Side-chain changes in a nanobody against ribosomal protein uL23

The target is the bacterial large ribosomal subunit protein uL23: MRDPRTIILAPIITEKSMYLKEKYNQVSFWVDPSANKIEIKKAVEDLFKVKVVDVQTIRVKGKPKGGFRNPGRTSIRKKAIVRLAEGQTIEFFETL

The starting nanobody, numbered sequentially along its chain: QVQLVESGGGMVQPGGSLRLSCAASGFTFRDYWMSWVRRAPGKGPEWVSYIFWSNDFTIYADSVKGRFTISRDNAKNTLYLQMNSLKPEDTALYYCARIKGVVLWSYDYWGQGTQVTVSS

In silico complex, binder last:
Amino acid sequence: MRDPRTIILAPIITEKSMYLKEKYNQVSFWVDPSANKIEIKKAVEDLFKVKVVDVQTIRVKGKPKGGFRNPGRTSIRKKAIVRLAEGQTIEFFETL
Amino acid sequence: QVQLVESGGGMVQPGGSLRLSCAASGFTFRDYWMSWVRRAPGKGPEWVSYIFWSNDFTIYADSVKGRFTISRDNAKNTLYLQMNSLKPEDTALYYCARIKGVVLWSYDYWGQGTQVTVSS
């Protein structure tokens, strides 16, 4: 299996992502764009020692680059919204 | 054994710049999230910035966003903090900290710190 740290790139920490975590036990991550839901689930379970019941992924279009004469885009990004089993949580803040 | 050694502190006038370095040894540096934390006189620790496994993923405290840049060189086992537009309230002892596992705000090793003093 691929190294989980190559799949889960960073937590997404915004007002919206923290709301989803608080209300629906859904934790948001930036993930490798080539990763599928099965890889993401296993990576989160391995890294954070939790049980994952659902994974949703969202492709985010890359930013324009290269200017008018040589147009292109940066790599696409992928968000994952990961729902944890009841009674499971991942803490990103000093609240314990 | 894990060692983190900070350097690059000093005295600077408001508006000035400093670049802090943290030499890491005794562990596989690239596998760890890292942080800069500061302690102003008479105050408790305040996180400044986090960096995950690469320079593409960083977060900053609101008080330093836009002025400070955290970076890492995994080949040299070194963490950096570029501090621009320094203010008197940035005066503090700055620590390089290793994140315990993948839990933010949970540090298992710290350096001895490097002093940054910003005064007119």

All structures and binding effects here, however plausible, are computed rather than measured.

Would W53L strengthen the binder's grip on the target? No, the predicted grip weakens. In the starting design, our first baseline, W53 of CDR2 rests against the target's R5 and L9. The mutant has no reliable pose, so we can only infer that leucine is too small to replace the broad indole ring.

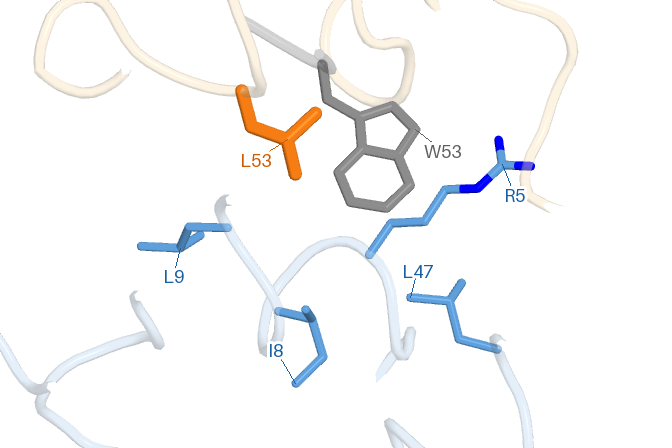
W53L beside target R5, I8, L9 and L47, with the old side chain gray, the new one orange and target residues blue. Throughout, dashed lines are the polar contacts of just the one model drawn; the text counts only contacts that most of the models share.

Does D31Q strengthen binding? No, modelled binding gets weaker. D31 in CDR1 lies against target R5 and forms a salt bridge with it. Neutral glutamine may give up that attraction without offering anything in exchange, although the mutant's pose is too uncertain to tell.

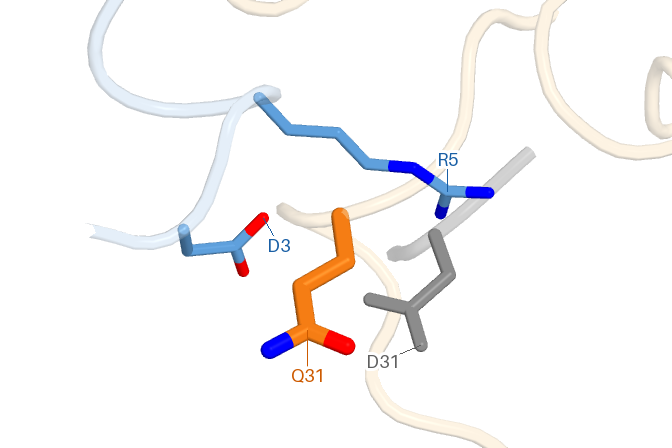
D31Q beside target D3 and R5.

Would the F57I mutant outcompete the baseline? No, it is expected to lose. F57 in CDR2 meets the target's L9, A10 and W30. No dependable pose emerges for isoleucine, but the result suggests that this patch asks for more than hydrophobicity, perhaps a flat ring.

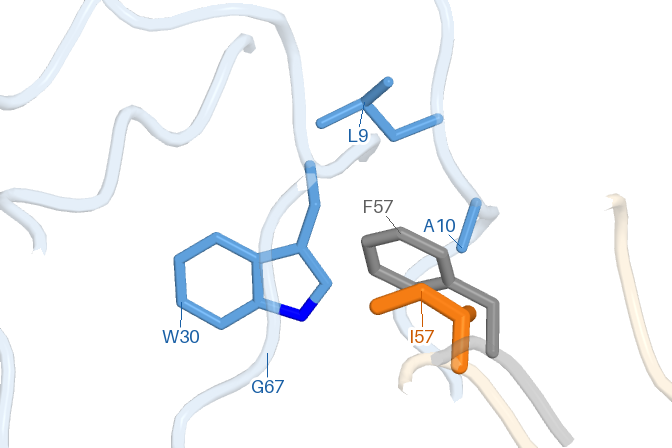
F57I with target L9, A10, W30 and G67.

Would L104Y tighten the grip? No, predicted binding stays roughly where it was. L104 in CDR3 contacts target F92, whereas tyrosine contacts target E91. The binder shifts and its F52 picks up F92, so this may be an even trade. Leucine stays.

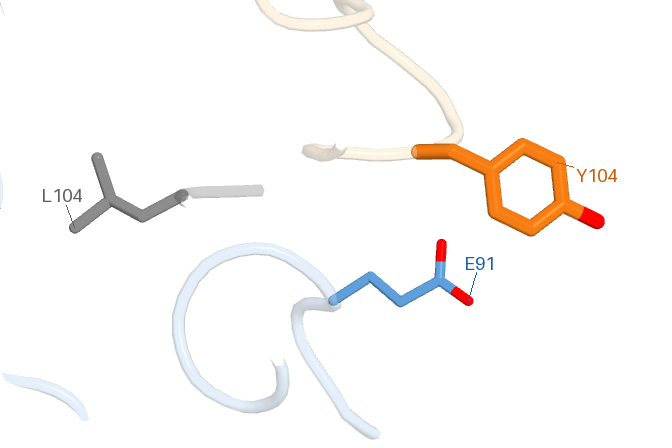
L104Y near target E91, with the old binder laid onto the new pose.

Does L104D improve binding? No, computed binding is about the same. The pose shifts again, and aspartate finds no lasting partner on the target. Leucine's contact with target F92 apparently matters little in this baseline, which remains unchanged.

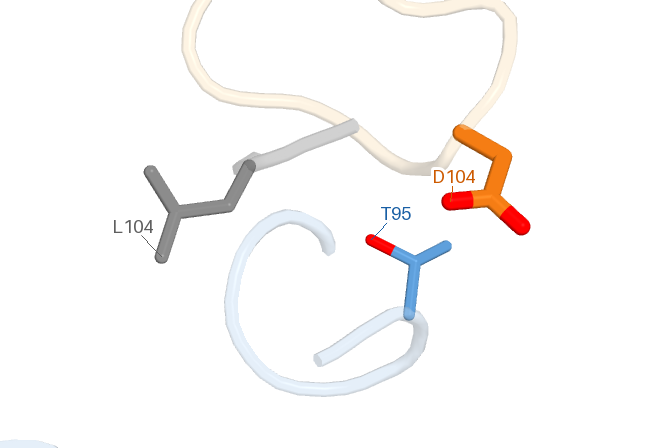
L104D near target T95, with the old binder laid onto the new pose.

Would the W105G mutant outcompete the baseline? Yes, it is predicted to win by a wide margin. W105 in CDR3 leans on target F93, while glycine makes no consistent contact. However, the binder's V103 now reaches target E94. Removing the bulky ring, or freeing the backbone, may let the loop settle better, so a side chain that touches the target is not necessarily helping. W105G joins the baseline.

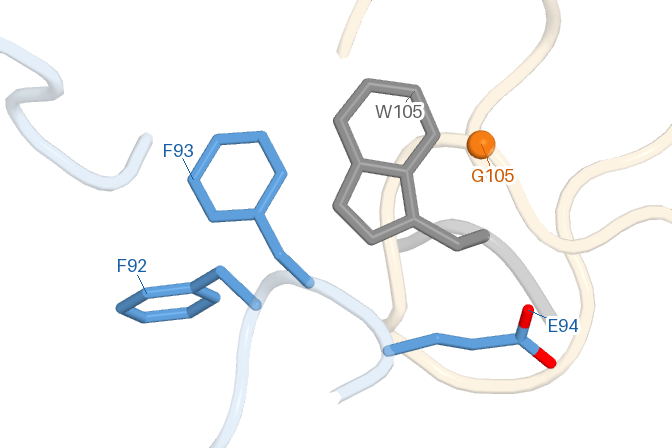
W105G with target F92, F93 and E94.

Would V103E strengthen the hold on the target? No, the modelled hold is far weaker. V103 in CDR3 sits against target F93 and E94. Glutamate only grazes target E91 and F92, and the binder's W33 loses its contact with F92. A negative charge probably suits this aromatic and acidic stretch poorly.

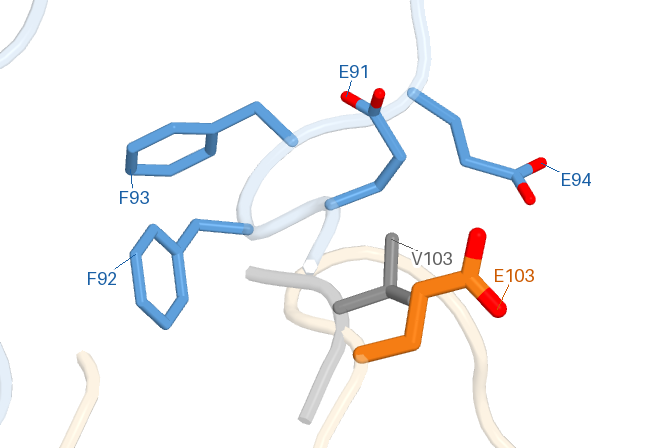
V103E with target E91, F92, F93 and E94.

Does D31Y+V103I strengthen binding? Yes, predicted binding improves. In CDR1, tyrosine gives up the salt bridge but still lies against target R5, and aromatic rings often pair well with arginine. In CDR3, isoleucine keeps valine's contacts with target F93 and E94 while offering more nonpolar surface. We cannot divide the credit, and both changes enter the baseline.

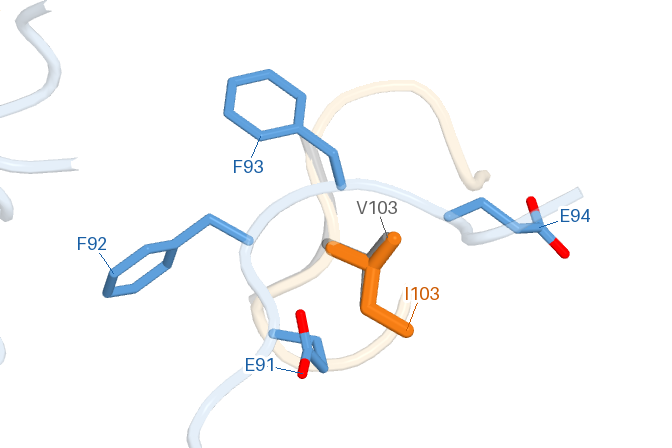
V103I with target E91, F92, F93 and E94.

Would W33I+I103N beat the baseline to the target? No, it is expected to lose. W33 in CDR1 covers target P11 and F92, but isoleucine merely brushes F92. Asparagine at 103 leaves target F93 and E94 and scarcely reaches E91. As the pose shifts, binder Y31 gains target D3 and a backbone hydrogen bond to R5, and binder F52 gains target L9. Meanwhile, binder W53 and F57 both lose L9, and W53 also loses target I8. The nonpolar losses seem to outweigh the gains, though either change could be responsible.

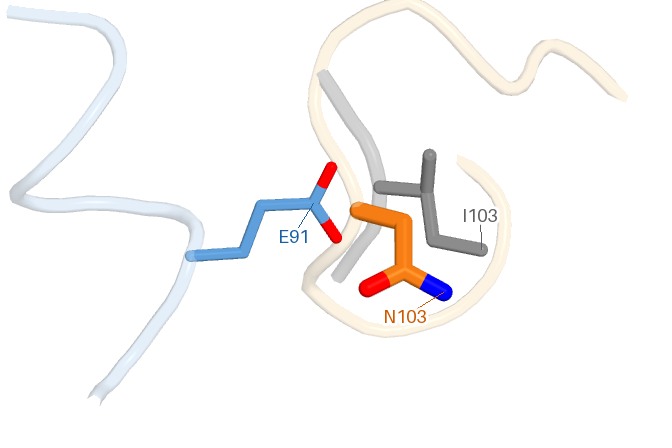
I103N near target E91, with the old binder laid onto the new pose.

Would V102F firm up the grip? Yes, it strengthens computed binding. V102 in CDR3 touches target F48 and F92, while phenylalanine settles against the target's helix residues L47 and F48. The larger ring plausibly covers this hydrophobic patch more fully. V102F is carried into the baseline.

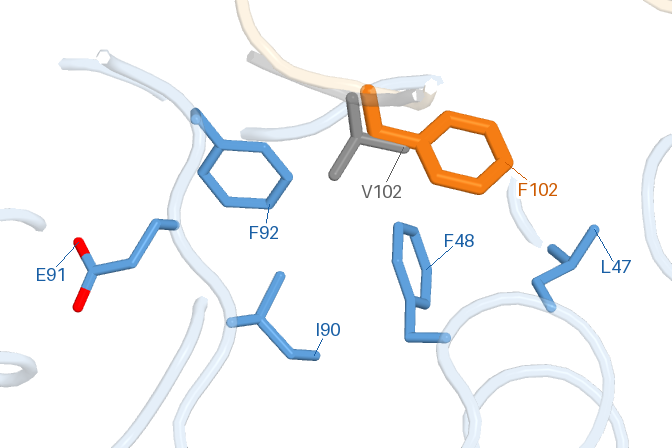
V102F with target L47, F48, I90, E91 and F92.

Does F57S make binding stronger? No, it is predicted to get weaker. Where the CDR2 phenylalanine spans target L9, A10 and W30, serine only skims L9 and A10. In CDR3, F102 also loses target L47 and S106 loses target E94, suggesting that the ring helps seat the whole binder.

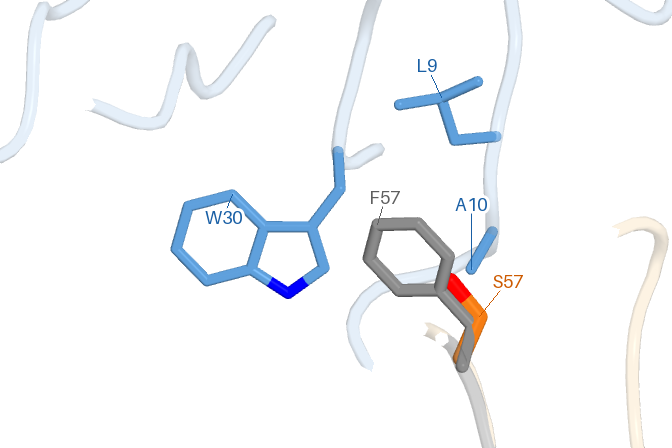
F57S with target L9, A10 and W30.

Would the S106A mutant outcompete the baseline? Plausibly not, as the two look evenly matched in prediction. Serine and alanine at this CDR3 position both contact target E94, so the hydroxyl seems to add little. The baseline keeps serine.

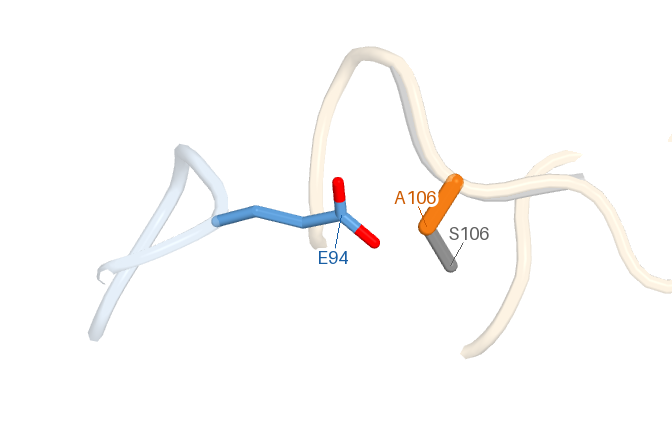
S106A beside target E94.

Would F57E improve the grip? No, the modelled grip weakens sharply. The ring's close fit with target L9, A10 and W30 gives way to glancing contacts with A10, P11, I13 and W30. Glutamate likely pays twice, by losing aromatic surface and by bringing a charge to a nonpolar patch.

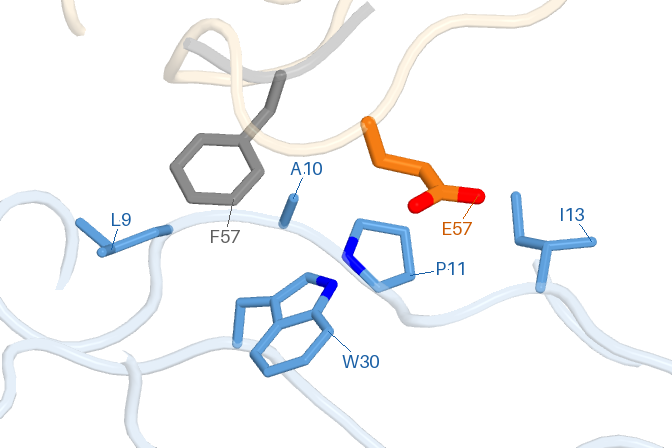
F57E with target L9, A10, P11, I13 and W30.

Does I103F+L104F strengthen binding? No, computed binding is much weaker. In CDR3, residue 103 moves from target F93 and E94 to E91 and F92. Residue 104 keeps its contact with target F93 and its backbone hydrogen bond with F92, and now also presses against I13 and F92. Binder S106 loses target E94. Two adjacent rings may crowd the loop away from E94, though neither change is tested alone.

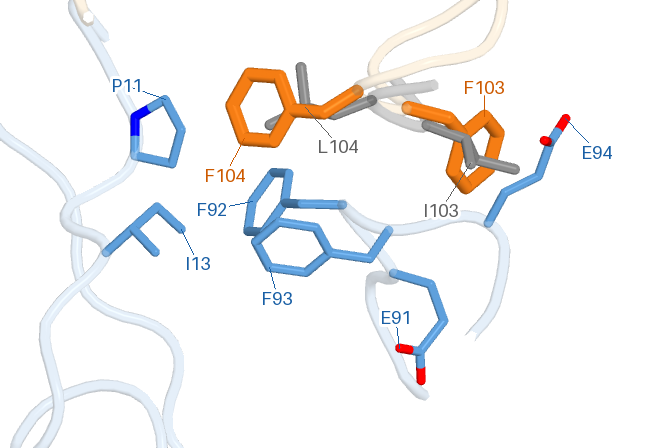
I103F+L104F with target P11, I13, E91, F92, F93 and E94.

Would the F57W mutant win against the baseline? Probably not, since they are predicted to be about even. Tryptophan preserves phenylalanine's contacts with target L9, A10 and W30 and adds R77, while binder F102 loses target L47. Either aromatic seems to serve where isoleucine, serine and glutamate fall short. Phenylalanine stays.

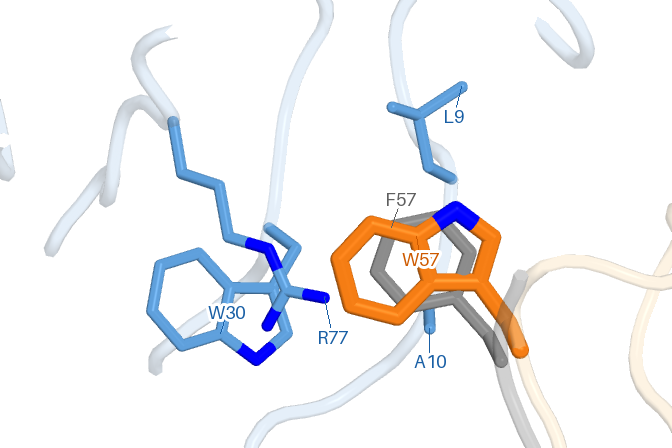
F57W with target L9, A10, W30 and R77.

Would W53D strengthen the binder's hold? No, the predicted hold is far weaker. In this baseline, W53 of CDR2 spans target R5, I8, L9 and L47, and aspartate retains only L9. Binder Y31 gains target T6, and binder W33 trades target F92 for contact with L9 and a hydrogen bond to its backbone. As with leucine, a smaller side chain apparently cannot replace the indole.

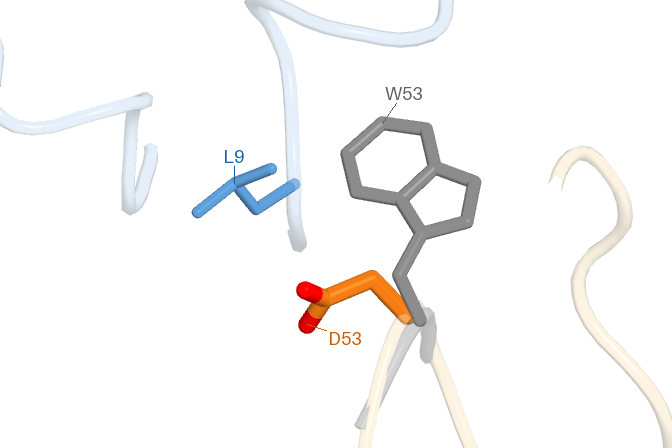
W53D near target L9, with the old binder laid onto the new pose.

The best design overall carries D31Y+V102F+V103I+W105G and is predicted to bind far better than the start, with a confidently modelled interface. Its sequence is: QVQLVESGGGMVQPGGSLRLSCAASGFTFRYYWMSWVRRAPGKGPEWVSYIFWSNDFTIYADSVKGRFTISRDNAKNTLYLQMNSLKPEDTALYYCARIKGFILGSYDYWGQGTQVTVSS

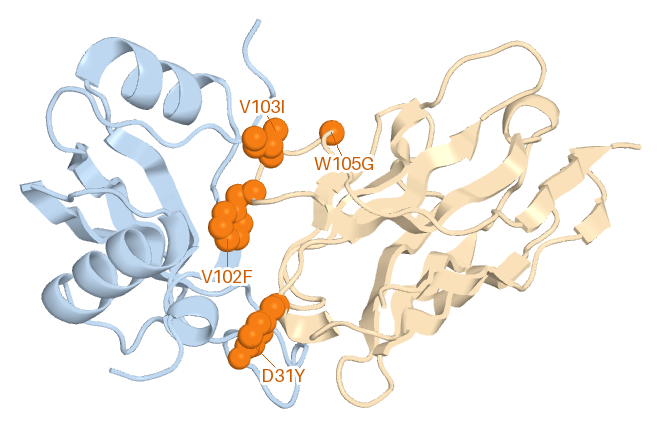
The final complex, with the target pale blue, the binder pale orange and side chains that differ from the start as orange spheres.

So what does this target want? The predictions favor broad aromatic side chains over its largely nonpolar surface. In CDR2, W53 covers target R5, I8, L9 and L47, F52 covers A10 and P11, and F57 covers L9, A10 and W30. In CDR1, W33 meets target P11 and F92, Y31 lies against target R5, and R30 forms a salt bridge with target D3. The roles of binder F52 and R30 rest on modelled contacts alone.

In CDR3, the predictions favor phenylalanine at 102 against target L47 and F48, a branched aliphatic residue at 103 against target F93 and E94, and glycine over tryptophan at 105. Binder L104 touches target F93 and hydrogen-bonds to F92 through the backbone, while 106 accepts serine or alanine. The predictions argue against smaller or acidic replacements at binder positions 53 and 57, glutamine at 31, glutamate at 103, and paired phenylalanines at 103 and 104.